# Editing a minibinder against a phosphopantetheine attachment site

The target is a phosphopantetheine attachment site from Eubacteriales.

Target sequence: MNELIEILSDLHPEVDFTTEKGLVTGGILDSFDIVSLISEINEEFDVTIGAAELTPENFDSAETIYALIKAKLDDED

Starting binder sequence: SLRRILNTLYGIIHILENGPTLRQIEEAFPNLVRAAREFKDAVRALEGFATPEDRRLMTQIRRAIARAADLIVEKAASN

Structure prediction before any mutation:
Amino acid sequence: MNELIEILSDLHPEVDFTTEKGLVTGGILDSFDIVSLISEINEEFDVTIGAAELTPENFDSAETIYALIKAKLDDED
Amino acid sequence: SLRRILNTLYGIIHILENGPTLRQIEEAFPNLVRAAREFKDAVRALEGFATPEDRRLMTQIRRAIARAADLIVEKAASN
């Protein structure tokens, strides 16, 4: 979790990702941000997030992003 | 190089704008993510030494990544 918050904070240091919601639906993360985030997550956590997982439900908070990462870790290992 | 990364992104965009197959849409996203990783690495390698042309290419690459992502989402929703 702390690693995920660091990745998010590198994109937007002004945002408190521990509490912020609506990252996608509220327009905090744009399309470049999402791709950059996925690139960093795939490398840091050794997972493969695909286009099918690009939903506001999955990316609107740090908690749901982390849940997606854990689901990918369980599926691949 | 930045130029190679930009050319890769323009290729992805071209495919997506010209009637992509479902397989092409599915392959575009991993290619986009890999290009974004290569961009991050290239920017880190140029830290402190980027020329004005490098900075212009960086801007174009960021825009191209965003455009490709938007197209992938749009085309996936349409199919």
């Amino acid at each position: 979790m702390n690693e995920l918050i660091e990745i998010l904070s590198d994109l937007h240091p002004e945002v408190d990702f521990t509490t912020e919601k609506g990252l996608v639906t509220g327009g905090i993360l744009d399309s470049f941000d999402i791709v950059s985030l996925i690139s960093e997550i795939n490398e840091e956590f050794d997972v493969t997030i695909g286009a099918a997982e690009l939903t506001p439900e999955n990316f609107d908070s740090a908690e749901t992003i982390y849940a997606l990462i854990k689901a990918k870790l369980d599926d691949e290992d | 190089s930045l130029r190679r990364i930009l050319n890769t992104l323009y290729g992805i965009i071209h495919i997506l704008e010209n009637g992509p197959t479902l397989r092409q849409i599915e392959e575009a996203f991993p290619n986009l993510v890999r290009a974004a990783r290569e961009f991050k690495d290239a920017v880190r390698a140029l830290e402190g030494f980027a020329t004005p042309e490098d900075r212009r290419l960086m801007t174009q690459i960021r825009r191209a990544i965003a455009r490709a992502a938007d197209l992938i989402v749009e085309k996936a929703a349409s199919n």

All structures and effects of edits described here come from computational prediction, not from measurement.

## Step 1: V33L/A76Y

With V33L/A76Y, predicted binding is stronger. On binder helix 2, Leu33 keeps valine's contacts with target Ile38 and Ser39, adding Val35 and a backbone hydrogen bond to Ser39. On helix 3, Tyr76 reaches target Ala51 and Ala52, where alanine had no steady contact. Either larger side chain may help by burying more nonpolar surface. This becomes the running best.

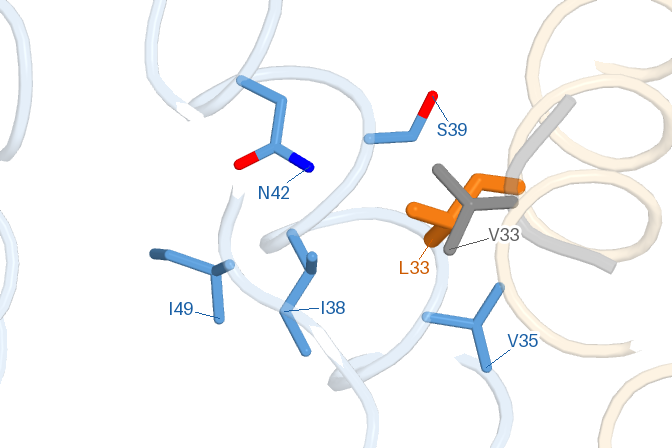
V33L, with the old side chain gray, the new one orange, and target residues including Val35, Ile38 and Ser39 blue. Each close-up shows one of several predicted models, with close polar atoms joined by dashes; the text counts only contacts that most of the models share.

## Step 2: L33W/F39S

Computed binding drops sharply with L33W/F39S. Binder Trp33 meets target Ser39 and Asn42 but gives up the hydrophobic Val35 and Ile38. The binder's new Ser39 only grazes target Phe32, against which phenylalanine had rested. Both edits sacrifice nonpolar contact, a likely cause, and neither is kept.

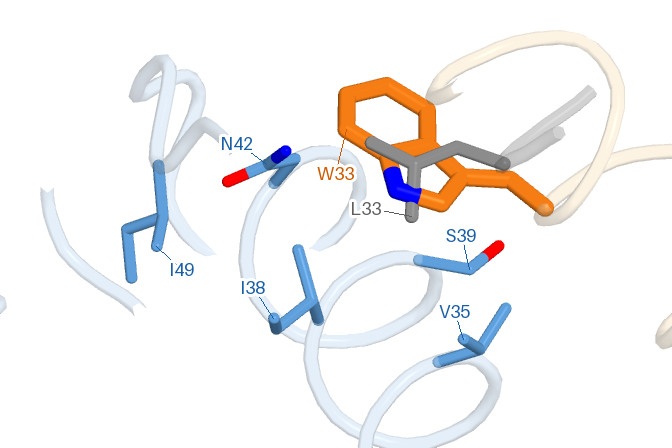
L33W beside target Val35, Ile38, Ser39 and Asn42.

## Step 3: L32M/F39M

The L32M/F39M variant is predicted to bind more weakly than the running best. The methionines retain their predecessors' partners, target Val35 and Phe32 respectively, although binder Leu33 stops packing against target Ser39. Flexible chains may fit here less snugly than a branched leucine and a flat ring.

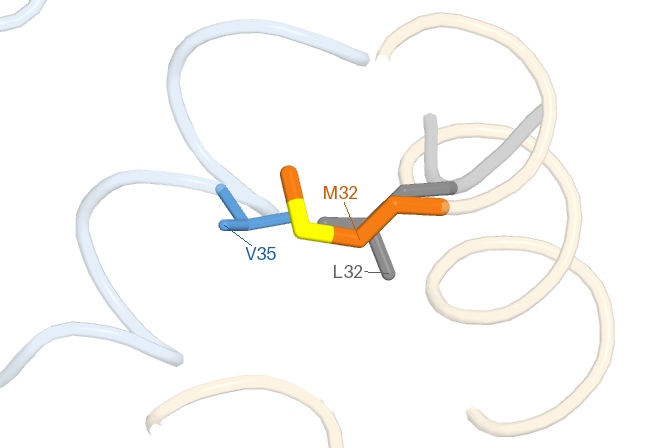
L32M beside target Val35.

## Step 4: R37Q/D70L/Y76R

R37Q/D70L/Y76R lowers computed binding. Binder Gln37 hydrogen-bonds to target Ser39 but lacks arginine's salt bridge to Glu40 and its contact with Glu43. Binder Leu70 loses aspartate's hydrogen bond to target Ser31, while Arg76 still lies against both target alanines. The lost polar interactions are plausible causes, though the edits cannot be separated.

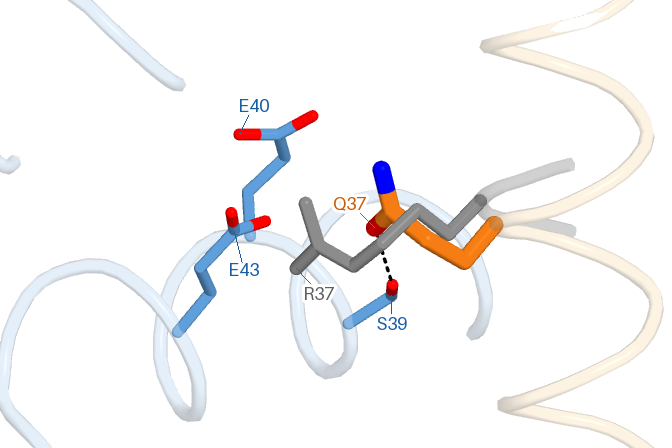
R37Q near target Ser39, Glu40 and Glu43.

## Step 5: R37K/K40R

Predicted binding is essentially unchanged by R37K/K40R. The salt bridge from binder position 37 moves from target Glu40 to Glu43, and position 40 keeps its bridge to Glu40. Positive charge may matter more beside these acids than which residue supplies it. The step 1 design remains the running best.

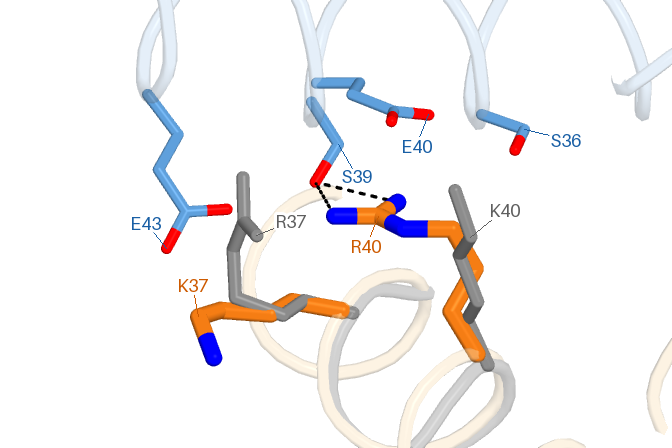
R37K/K40R near target Ser39, Glu40 and Glu43.

## Step 6: F29L/L33V/R62K

F29L/L33V/R62K leaves computed binding about where it was. On binder helix 2, Phe29 touched target Ile38, Gly50, Ala51 and Leu54, whereas leucine retains only Gly50. Binder Val33 lets go of target Val35, and Lys62 takes arginine's place against target Phe32. The contacts do not explain why these losses cost so little. The edits are not adopted.

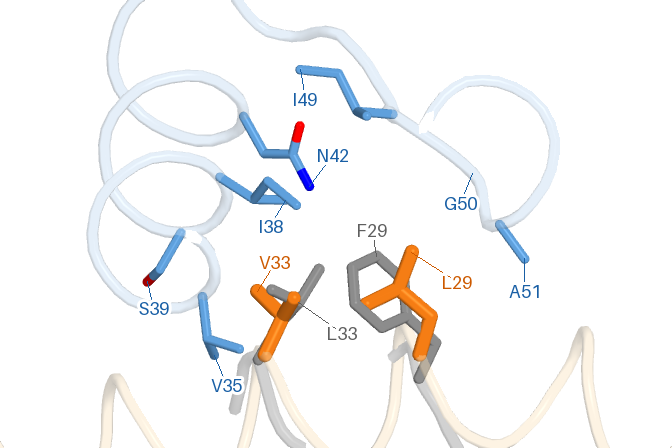
F29L/L33V with target Val35, Ile38, Gly50 and Ala51.

## Step 7: F29L/L33V/A69Y

Computed binding goes up with F29L/L33V/A69Y. On binder helix 3, Ala69 only brushed target Ser31 and Val35; tyrosine settles against both, plus Ile34 and Leu54. Binder Leu29 touches target Gly50 and Leu54, and Val33 keeps target Ile38 and Ser39.

Step 6 shares the first two edits, so the comparison points to Tyr69, whose ring probably fills space over a largely hydrophobic patch. All three edits enter the running best.

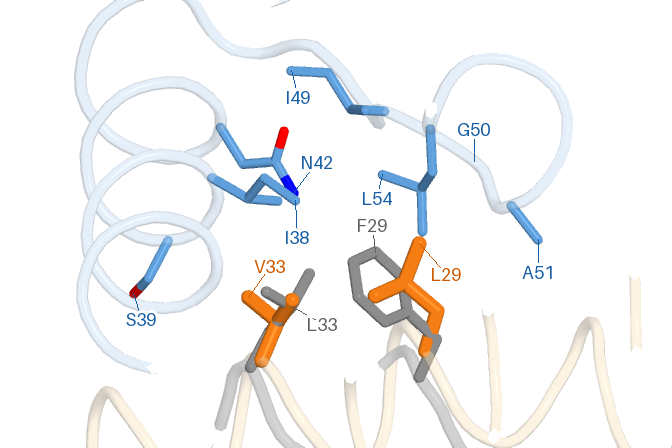
F29L/L33V with target Ile38, Ser39, Gly50 and Leu54.

## Step 8: L29W/Y69G

With L29W/Y69G, predicted binding is weaker. Binder Trp29 adds target Val35, Ile38 and Ala51 to leucine's partners and hydrogen-bonds to the Ile49 backbone. However, Gly69 surrenders the tyrosine's packing, and binder Val33 loses target Ile38. New contacts at one position apparently fail to repay losses at others.

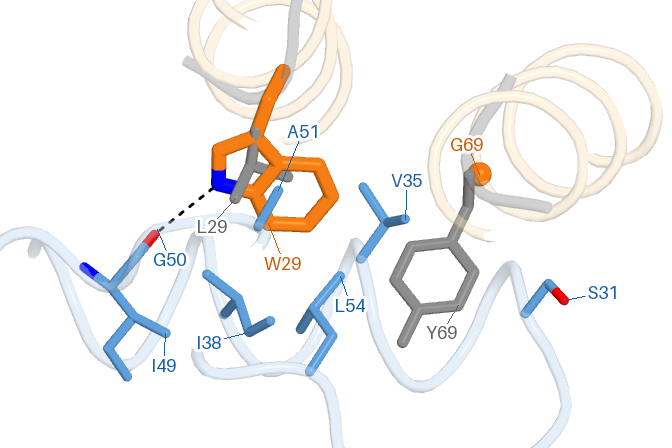
L29W/Y69G among target Ser31, Val35, Ile38, Ile49 and Leu54.

## Step 9: L29W/R37K/R62F

The L29W/R37K/R62F design is predicted to bind far more weakly. Binder Trp29 again spreads widely, while Val33 loses target Ile38, and binder Tyr69 and Val73 lose target Leu54. The bulky indole may be crowding its neighbours. Binder Lys37 forms no salt bridge here, unlike in step 5, though Lys40 gains one to target Glu43. Binder Phe62 stays against target Phe32. No single edit can be blamed.

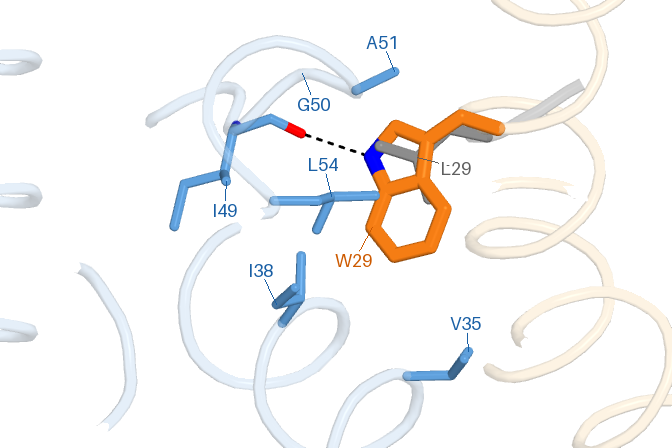
L29W among target Val35, Ile38, Ile49 and Leu54.

## Step 10: L29F/Y76K

L29F/Y76K sends computed binding down. Binder Phe29 regains target Ile38 and Ala51, but as with tryptophan, binder Val33 and Val73 lose target Ile38 and Leu54 respectively. Binder Lys76 holds target Ala51 without reaching Ala52. Crowding at 29, loss of the ring at 76, or both could be responsible.

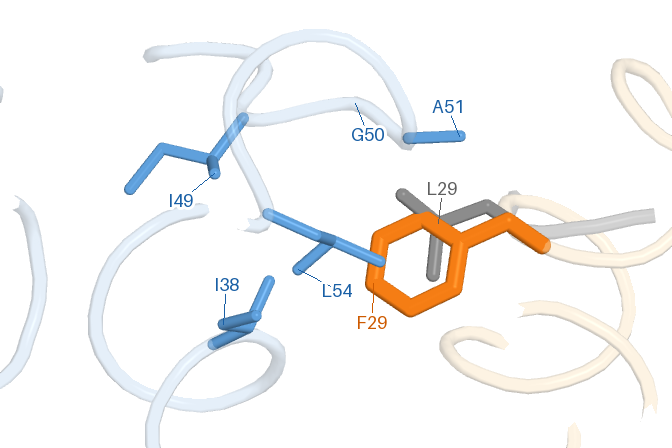
L29F beside target Ile38, Gly50, Ala51 and Leu54.

## Step 11: R62K/R63A/A66S

Predicted binding holds steady with R62K/R63A/A66S, all on binder helix 3. Lys62 rests on target Phe32 as arginine did, presumably through its hydrocarbon stem. Position 63 has no lasting contact either way, and position 66 still just skims target Ser31 and Phe32. The step 7 design stays the running best.

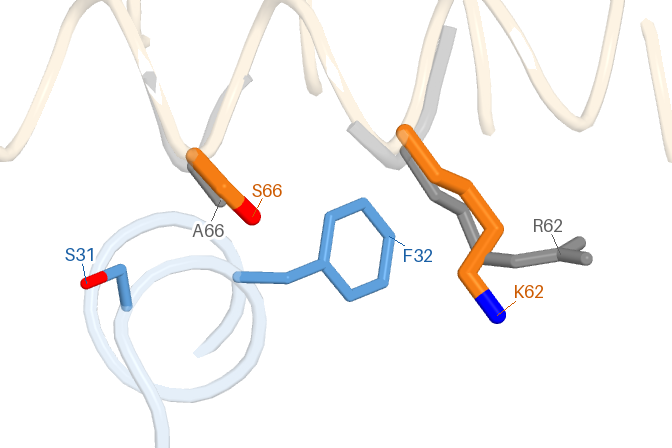
R62K/A66S near target Ser31 and Phe32.

## Step 12: R37N/F39Y/K40Y

R37N/F39Y/K40Y weakens predicted binding. Binder Tyr39 preserves the contact with target Phe32, and Tyr40 gains packing on Phe32 and hydrogen bonds to target Ser36. Yet Asn37 hardly reaches the target, and both salt bridges to target Glu40 disappear. Neutral contacts seem a poor substitute for charge pairing here.

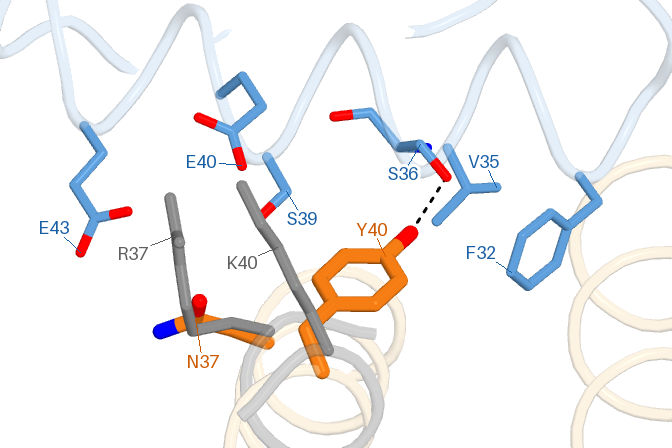
R37N/K40Y near target Phe32, Ser36, Glu40 and Glu43.

## Step 13: F39V/Y76V

Computed binding falls with F39V/Y76V. Binder Val39 has no steady hold on target Phe32, and Val76 keeps target Ala51 but loses Ala52. Valine is hydrophobic, but probably too short to span the gaps that the rings crossed.

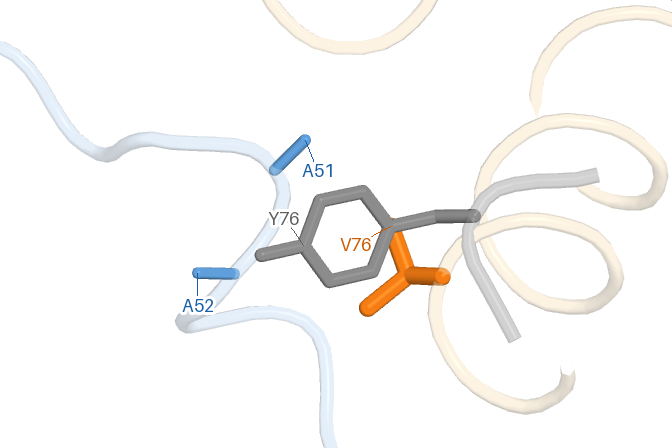
Y76V beside target Ala51 and Ala52.

## Step 14: E27R/N79Q

The E27R/N79Q variant is predicted to bind more tightly. Neither binder position, 27 on helix 2 or 79 at the chain's end, makes steady target contact before or after, so contacts do not explain the gain. Replacing an acid with arginine might suit this acidic target at long range, but that is conjecture. Both edits join the running best.

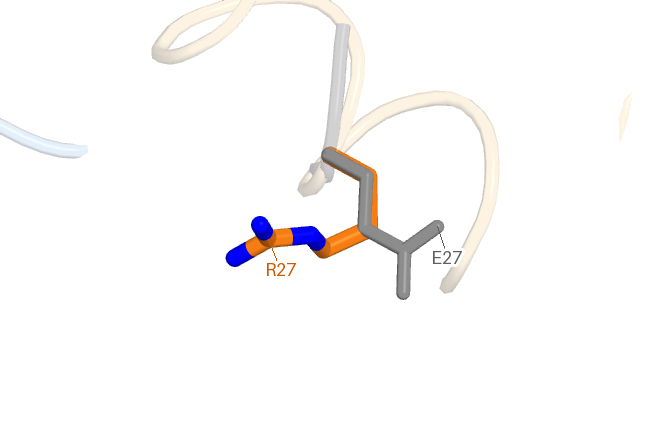
E27R, with no target residue close enough to be drawn.

## Step 15: D70S/I72F

With D70S/I72F, predicted binding is much weaker. Binder Ser70 still hydrogen-bonds to target Ser31, and Phe72 leans on target Ala51, which isoleucine scarcely reached. Binder Val73 loses target Leu54 and Tyr76 loses target Ala52, although binder Leu29, Arg37 and Lys40 gain contacts. The new ring may unseat this end of helix 3, but losing aspartate could also matter.

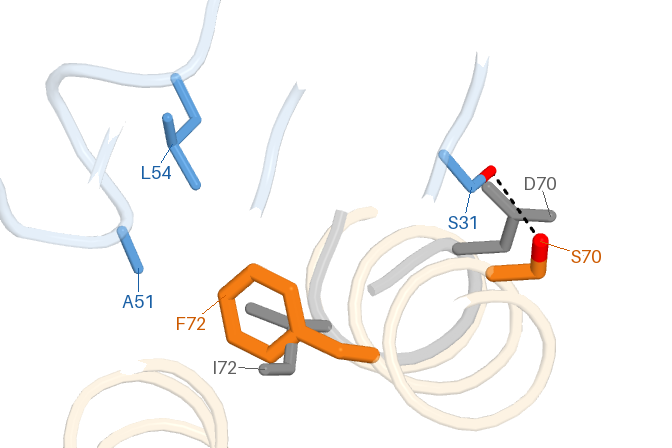
D70S/I72F with target Ser31, Ala51 and Leu54.

## Step 16: F39L/R62P/I65R

Computed binding plunges with F39L/R62P/I65R. All three original binder residues lay against target Phe32, and Ile65 also met target Val35. The variant cannot be placed reliably on the target, so its contacts are unknown. Proline may disrupt helix 3, and arginine would bring charge into a hydrophobic cluster.

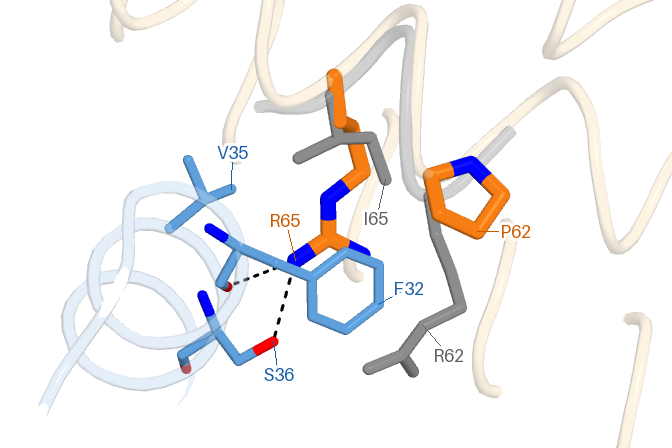
R62P/I65R with target Phe32, Val35 and Ser36.

## The resulting design: E27R/F29L/A69Y/A76Y/N79Q

The step 14 design is the best overall, with a confidently modelled interface and far stronger predicted binding than the start. Binder position 33 has returned to its original valine.

Final binder sequence: SLRRILNTLYGIIHILENGPTLRQIERALPNLVRAAREFKDAVRALEGFATPEDRRLMTQIRRAIARAYDLIVEKYASQ

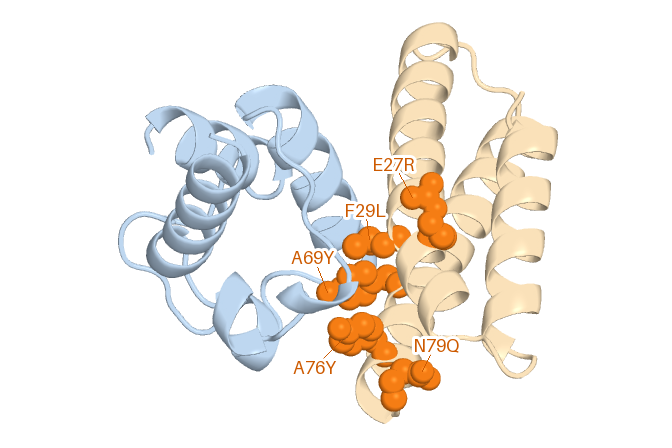
The final complex, with the target pale blue, the binder pale orange and side chains that differ from the start as orange spheres.

## What this target wants from a binder

Because edits came in groups, preferences at single positions are inferences. The predictions favor aromatic residues where reach is needed: binder Tyr69 over target Ser31, Ile34, Val35 and Leu54, binder Tyr76 over target Ala51 and Ala52, and binder Phe39 against target Phe32. The binder's aliphatic Leu29, Leu32, Val33, Ile65 and Val73 complete the packing, with arginine or lysine at 62.

They also favor positive charges at binder positions 37 and 40, facing target Glu40 and Glu43, and keeping binder Asp70 beside target Ser31.

The predictions argue against binders with tryptophan at 29 or 33, phenylalanine at 72, nonaromatic residues at 39, 69 or 76, neutral residues at 37 and 40, or proline at 62 together with arginine at 65. A larger side chain appears most useful when it fills empty space without costing its neighbours their contacts.